Nanobody design against a Bradyrhizobium transcriptional regulator

The target, a transcriptional regulator from Bradyrhizobium (possibly one domain of it): MLAQRLSRNLTDEERMIAYIEAAGASGIAAYEIANKGKIARDRVAVIGEMFENMGMIRSALVRTSDRGRKGTRYFMSKYGEPMIGEGGRLIPA

The starting nanobody, numbered sequentially rather than by an antibody scheme: QVQLVESVGGLVQPGDSLRLSCAASGPTSGIALMAWFRQVPGKEREFVSHILFRRWTKYADSVEGRFTISRDSAKRTVYLQMNTLAPEDTAAYYCAALRRDDLGGFFNPEAYSWGQGTLVTVSS

Modelled complex:
């Protein structure tokens, strides 16, 4: 219900920061935001850079269990710097 | 064009509190961010606080814990509650607004709409 209301008459920017906040300390991957919000991946990256420059969020490149690629993950700044291990995996807070 | 009208500032003593307000008029439905900046004569204008999308706040380190930004959801007014004022807080305080479509210009002063500024003096 709240997520559906947030998507009504809301911009991509408004929805994106709300998704990041809702994700808590674990954060949310850029591709998850893109899929959930039906926002183009390059637009997610532009908005993410904007919010990070504004100091509202932080980002990190995080490797999943899948081989080959790291993906950008976003966190609200209130959780501090995300800790990334040598394998590129998120270290739980 | 958005117009911003700040409340009258004041002369206060160290430790006092003061609340500034800034009323927006004109095409305000597109405003995404409202902010306070301040300027000490001879120095660059510096960030104090902002509120993004009426909810997500940020503060300069020098004021965090003492100042609170808020927005009246029913009115197009932003407030700055300034507690525990010190002489170092003496400055001209400016209200500013940034439209949603201009958020890419967050660091560009020309992208903002600006109030005329209001003087706050904290006497020693």
């Amino acid at each position: 219900m709240l997520a559906q209301r947030l998507s009504r008459n809301l911009t991509d920017e408004e929805r994106m920061i709300a998704y990041i906040e809702a994700a808590g300390a674990s954060g949310i991957a850029a591709y998850e935001i893109a899929n959930k919000g039906k926002i183009a991946r390059d637009r997610v990256a532009v908005i993410g850079e904007m919010f990070e420059n504004m100091g509202m969020i932080r980002s990190a490149l995080v490797r999943t269990s899948d081989r080959g690629r790291k993906g950008t993950r976003y966190f609200m700044s209130k959780y501090g710097e995300p800790m990334i291990g040598e394998g590129g995996r998120l270290i739980p807070a | 064009q958005v117009q911003l009208v700040e409340s009258v500032g004041g002369l206060v003593q160290p430790g006092d509190s003061l609340r500034l307000s800034c009323a927006a008029s004109g095409p305000t439905s597109g405003i995404a961010l409202m902010a306070w900046f301040r300027q000490v004569p001879g120095k660059e204008r510096e960030f104090v606080s902002h509120i993004l999308f009426r909810r997500w706040t940020k503060y300069a380190d020098s004021v965090e814990g003492r100042f609170t930004i808020s927005r009246d959801s029913a009115k197009r007014t932003v407030y700055l509650q300034m507690n525990t004022l010190a002489p170092e807080d003496t400055a001209a305080y400016y209200c500013a607004a940034l439209r949603r479509d201009d958020l890419g210009g967050f660091f560009n002063p020309e992208a903002y709409s600006w109030g005329q500024g209001t003087l706050v003096t904290v006497s020693s």

All structures and outcomes here are computed predictions, and none has been confirmed by experiment.

Round 1. After Leu52→Val, Arg54→Gly and Lys58→Val in the binder's CDR2, the interface is predicted to be more stable. Val52 trades the target's Phe51 for its Met56 while keeping Met54, and Val58 moves from target Met54 to Gly55 and Met56. Binder position 54 has no steady contact either way, but binder His50 gains a hydrogen bond to the target's Met54 backbone. Compact nonpolar side chains may suit this methionine-rich patch, though no single change can be credited. This design becomes the parent.

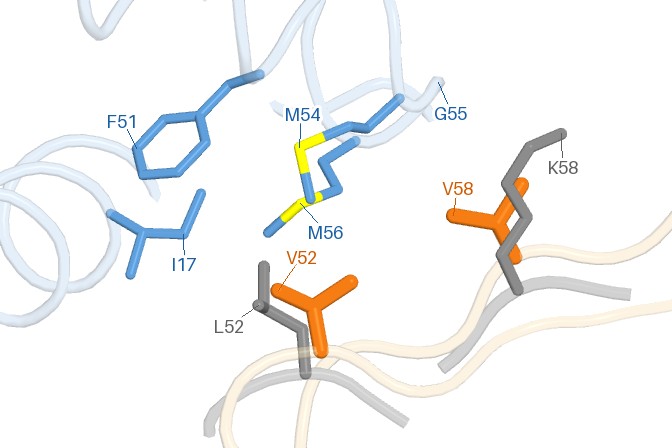
Leu52→Val and Lys58→Val near target Phe51, Met54, Gly55 and Met56, with old side chains gray, new ones orange and target residues blue. Here and below, any dashes link polar atoms that lie close in one sampled model; some don't hold up in repeat predictions, and the text doesn't count them.

Round 2. With Leu103→Ile in CDR3, predicted binding goes down. Both side chains rest against the target's Met50, so the contacts do not explain the drop. The parent stays.

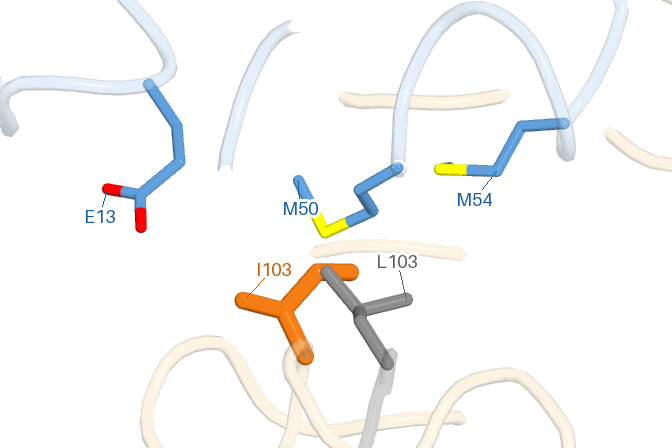
Leu103→Ile beside target Glu13, Met50 and Met54.

Round 3. Carrying Trp56→Lys, the binder is expected to bind far worse than the parent. The tryptophan lies against target Ile17, Glu21 and Met56 and hydrogen-bonds to Glu21, whereas the variant cannot be placed reliably. Lysine could pair with the glutamate, but it probably cannot replace a broad ring over the nonpolar neighbors.

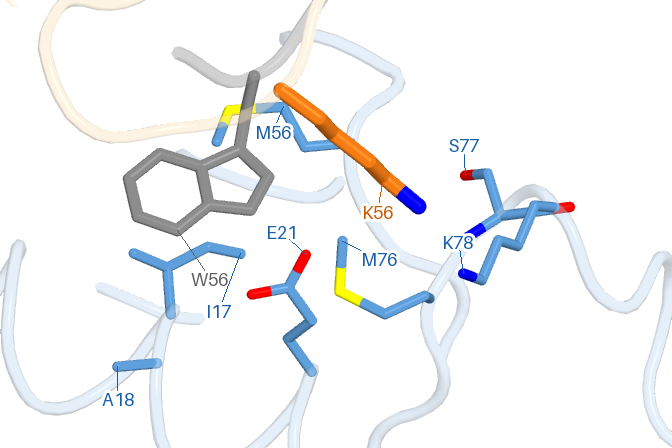
Trp56→Lys laid onto the parent's pose, near target Ile17, Glu21 and Met56.

Round 4. The modelled effect of Arg55→Gly is a large reduction in target engagement. Glycine removes the salt bridge to the target's Glu21, and no convincing complex emerges. That charge pair appears to anchor CDR2, so the parent keeps its arginine.

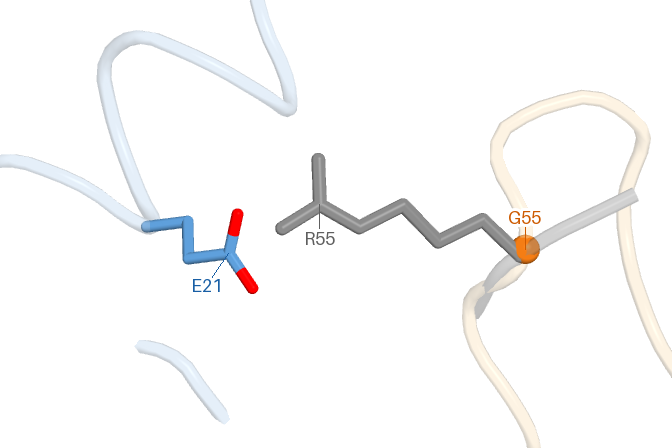
Arg55→Gly laid onto the parent's pose, opposite target Glu21.

Round 5. Val58→Thr with Arg100→Asn makes the binder inferior to the parent in predicted binding. Valine sits on target Gly55 and Met56, while the more polar threonine only grazes target Met54 and Gly55. In CDR3, Asn100 still touches the target's Thr11 but hydrogen-bonds to Glu13 instead of Thr11. Looser packing or the lost charge could be responsible, and neither change is kept.

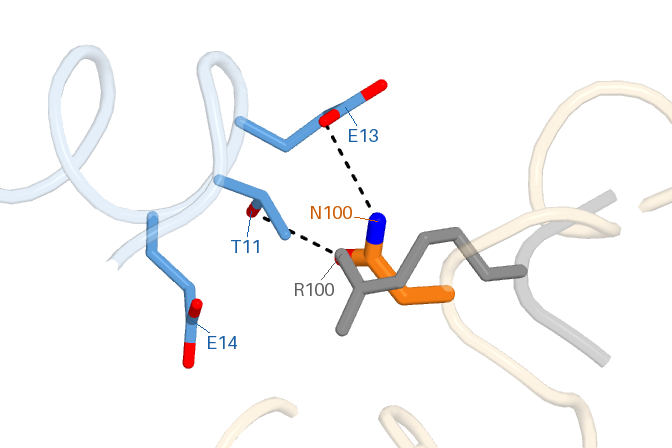
Arg100→Asn among target Thr11, Glu13 and Glu14.

Round 6. When Leu33→Ile, Phe53→Trp and Phe107→Met are introduced, the computed verdict for binding is impairment. Ile33 in CDR1 meets target Met54 more fully, but Trp53 keeps only Glu13 and Phe51, losing the target's Glu14 and Ile17. Met107 gives up target Asn53, and binder Trp56 loses its hydrogen bond to Glu21. The larger ring may unsettle CDR2, although it is not tested alone.

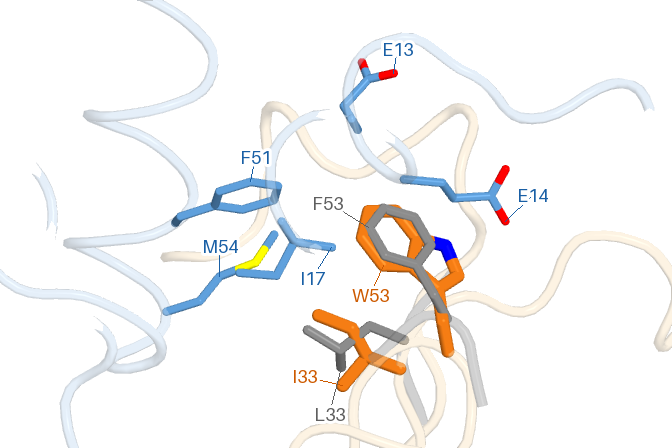
Phe53→Trp and Leu33→Ile with target Glu13, Glu14, Ile17, Phe51 and Met54.

Round 7. After Trp56→Tyr, the modelled interface is more stable. Tyrosine retains the contacts with target Ile17, Glu21 and Met56, including the hydrogen bond to Glu21, and also reaches target Met76. A smaller aromatic ring with a polar tip seems well matched to a nonpolar surface edged by an acid. This design is the new parent.

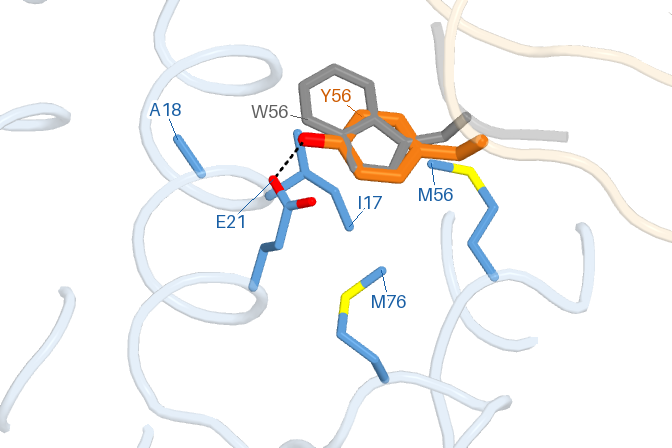
Trp56→Tyr against target Ile17, Glu21, Met56 and Met76.

Round 8. Predicted binding falls sharply with His50→Met and Phe53→Tyr, and the variant has no dependable docked position. Methionine's side chain cannot reproduce the histidine's hydrogen bond to the target's Met54 backbone. Tyrosine adds a hydroxyl where phenylalanine fits among target Glu13, Glu14, Ile17 and Phe51. This round cannot separate the two effects.

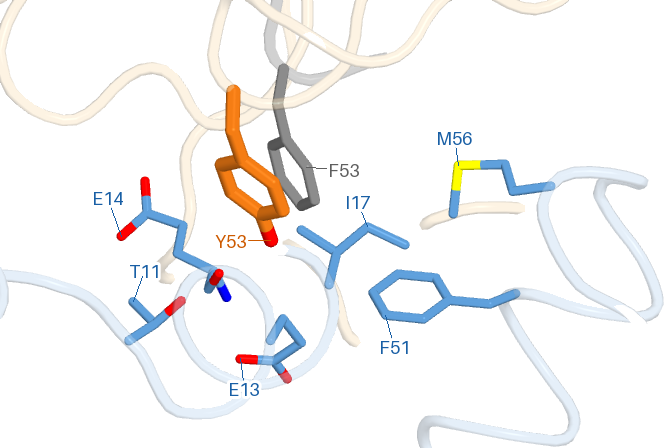
Phe53→Tyr near target Glu13, Glu14, Ile17 and Phe51.

Round 9. Carrying Gly105→Arg and Phe107→Val in CDR3, the binder is predicted to bind better than the parent. Neither new side chain touches the target steadily, and the contact between binder Phe107 and target Asn53 disappears. Binder Phe106 gains target Met50, while binder Val52 loses target Met54. The benefit may be indirect, through the shape of the loop, but the contacts leave this uncertain. Both changes pass into the new parent.

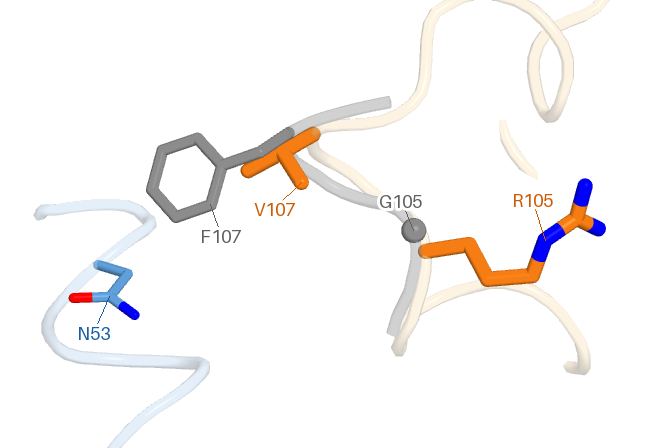
Phe107→Val and Gly105→Arg, shown with target Asn53.

Round 10. With Phe53→Tyr alone, expected target engagement is greatly reduced. The ring keeps target Glu14 and Ile17 but loses Glu13 and Phe51, and binder Val52 regaining target Met54 does not compensate. The site apparently accommodates an extra hydroxyl poorly, which could also account for round 8.

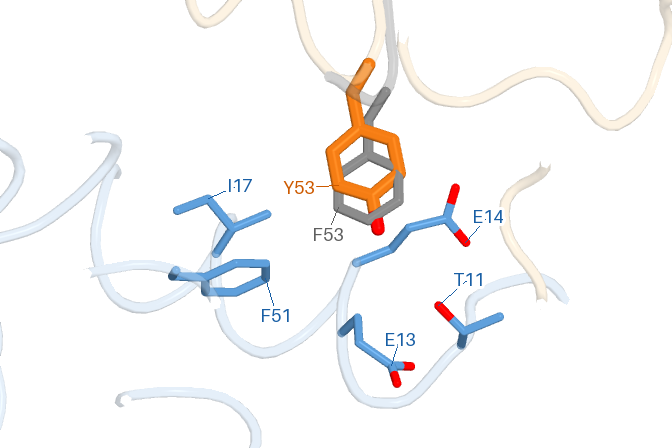
Phe53→Tyr among target Thr11, Glu13, Glu14, Ile17 and Phe51.

Round 11. In computed binding, Arg55→Phe with Arg100→Ser leaves the binder far inferior to the parent, without a trustworthy pose. In the parent, Arg55 pairs with target Glu21, while Arg100 lies on target Thr11 and pairs with Glu14, despite the like charge of target Arg8 nearby. Losing both salt bridges plausibly leaves this acidic helix without partners.

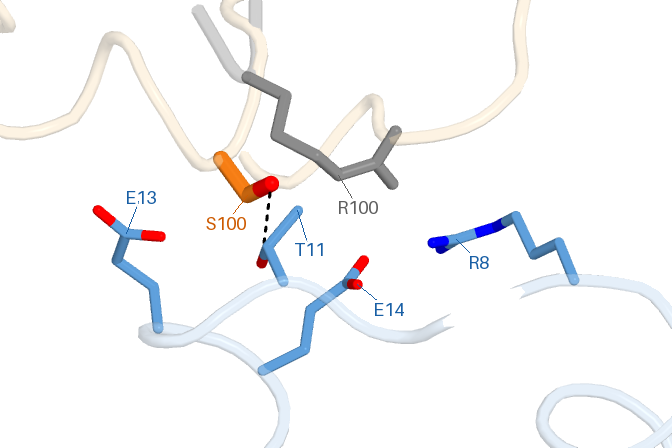
Arg100→Ser near target Arg8, Thr11, Glu13 and Glu14.

Round 12. If Arg55→Tyr and Gly104→Asn are introduced, the forecast for binding is impairment. Tyr55 gives up the salt bridge to target Glu21 and only brushes the target's Met1 and Arg5. Binder position 104 skims target Met50 before and after. Binder Tyr56 gains a hydrogen bond to target Arg5, which may soften the loss, but the parent stays.

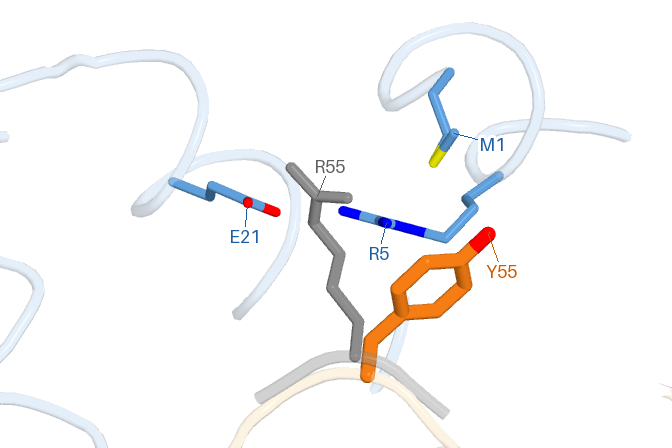
Arg55→Tyr with target Met1, Arg5 and Glu21.

Round 13. After Arg55→Asn, Tyr56→His and Arg100→Lys, the interface is predicted to be much less stable, and its geometry is unresolved. Lysine preserves the charge facing target Glu14, but asparagine cannot form a salt bridge with Glu21, and histidine offers less nonpolar surface to target Ile17, Met56 and Met76. Losing Arg55 could be enough, given round 4.

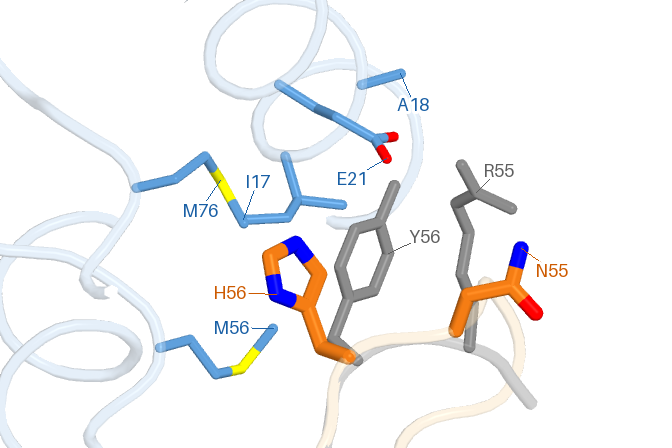
Tyr56→His and Arg55→Asn laid onto the parent's pose, near target Ile17, Glu21, Met56 and Met76.

Round 14. With Phe53→Asn, modelled binding drops steeply, and no reliable complex forms. A small amide probably cannot fill the space between target Glu13, Glu14, Ile17 and Phe51. Together with the tyrosine and tryptophan variants, this suggests a site selective for both size and nonpolar character.

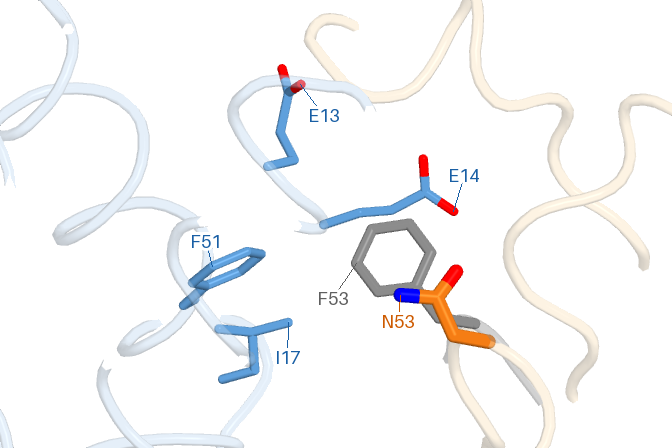
Phe53→Asn laid onto the parent's pose, among target Glu13, Glu14, Ile17 and Phe51.

Round 15. Carrying Leu103→Ile, the binder is expected to bind about as well as the current parent. Isoleucine keeps target Met50 and Met54 and adds Glu13, with no clear benefit. The same change cost something in round 2, so its effect seems to depend on the surrounding residues. Leucine stays.

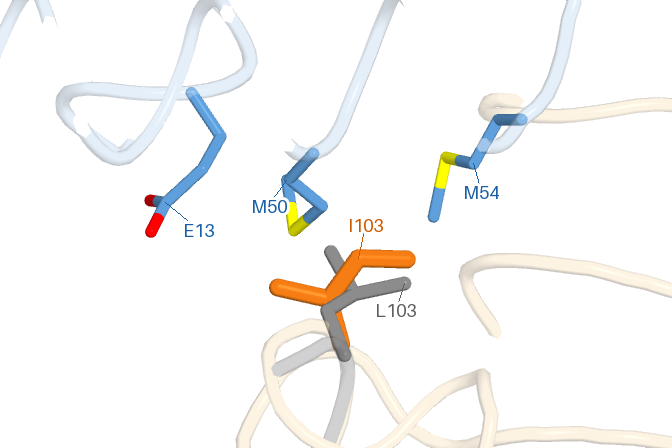
Leu103→Ile with target Glu13, Met50 and Met54.

Round 16. The predicted effect of Val58→Arg on target engagement is a large reduction. Arginine keeps target Gly55, loses Met56 and hydrogen-bonds to the target's Met54 backbone. Meanwhile binder His50 loses both its bond to that backbone and its packing there, and binder Phe106 loses target Met50. The long, charged side chain seems to displace a better arrangement.

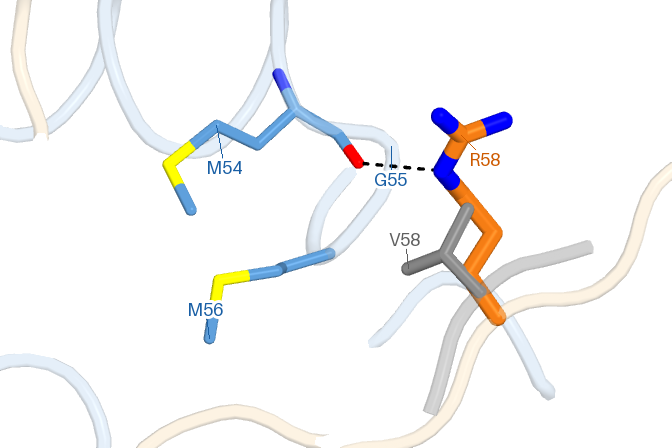
Val58→Arg beside target Met54, Gly55 and Met56.

Round 17. Arg55→Asn, Tyr56→Ala and Phe106→Leu together make the binder far inferior in expected binding, with no credible placement on the target. They remove both side chains that bond to target Glu21 and shrink the one covering target Met50, Asn53 and Met54. The leucine's own contribution cannot be judged.

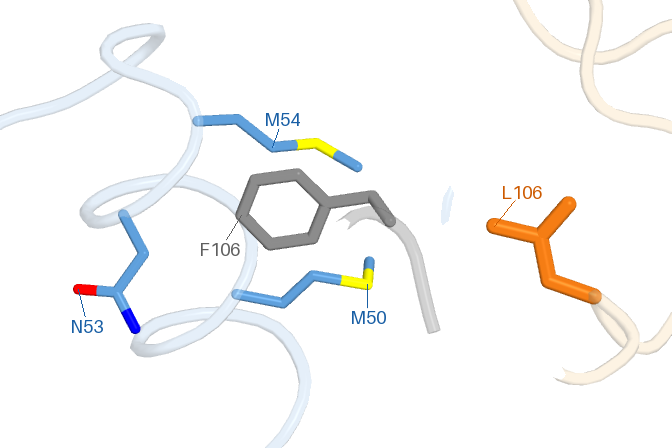
Phe106→Leu laid onto the parent's pose, near target Met50, Asn53 and Met54.

Round 18. With Val58→Tyr and Phe106→Tyr, the computed verdict for binding is impairment. Tyr58 keeps target Gly55 but exchanges Met56 for Met54. Tyr106 stays on target Met50 and Met54 and hydrogen-bonds to Asn53. Elsewhere, binder Leu33, Phe53 and Arg100 gain contacts with target Met54, Met56 and the Asn9 backbone, respectively. These additions do not explain the decline, though every replacement of Val58 has lost target Met56 and accompanied a worse prediction.

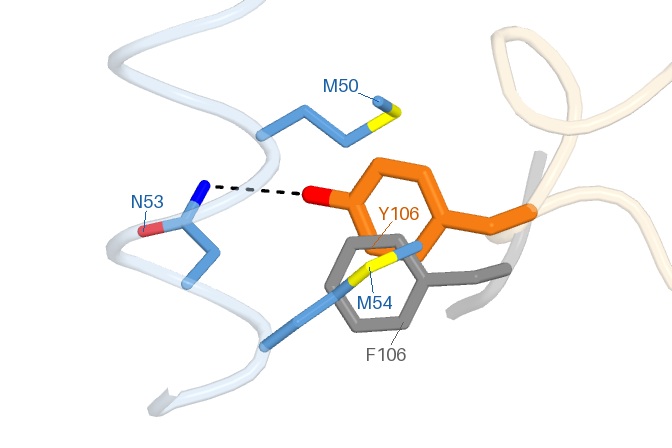
Phe106→Tyr against target Met50, Asn53 and Met54.

The best design is the parent from round 9, carrying Leu52→Val, Arg54→Gly, Trp56→Tyr, Lys58→Val, Gly105→Arg and Phe107→Val. Its interface is confidently modelled, and it is predicted to bind far better than the starting nanobody.

Its sequence: QVQLVESVGGLVQPGDSLRLSCAASGPTSGIALMAWFRQVPGKEREFVSHIVFGRYTVYADSVEGRFTISRDSAKRTVYLQMNTLAPEDTAAYYCAALRRDDLGRFVNPEAYSWGQGTLVTVSS

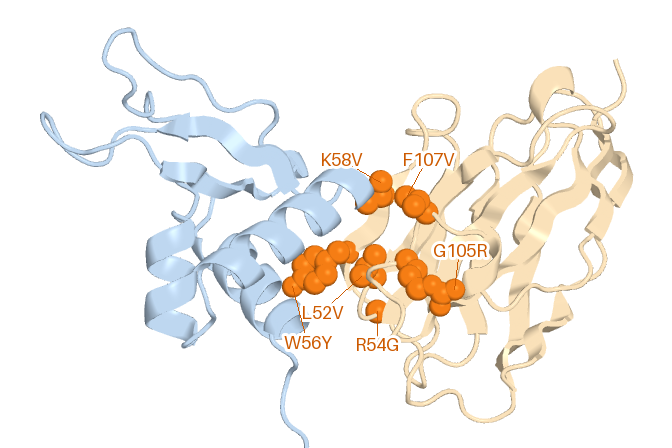
The final complex, with the target pale blue, the binder pale orange and side chains that differ from the start as orange spheres.

The predictions favor a binder that covers the target's nonpolar surface and pairs with the glutamates beside it. CDR2 carries much of this interface. It wants arginine at 55 for target Glu21, phenylalanine at 53 against target Ile17 and Phe51, and an aromatic hydrogen-bond donor at 56, where tyrosine is preferred to tryptophan. With less direct evidence, the predictions also favor compact valines at 52 and 58 on target Met56, and His50 bonding to the target's Met54 backbone. In CDR3, Leu103 and Phe106 cover target Met50 and Met54, while Arg100 pairs with target Glu14.

The changes to avoid are removing the charge at binder position 55, losing the ring at 56, making 53 larger or more polar, and putting long or polar side chains at 58. Added contacts alone do not ensure better predicted binding, especially when they displace existing ones.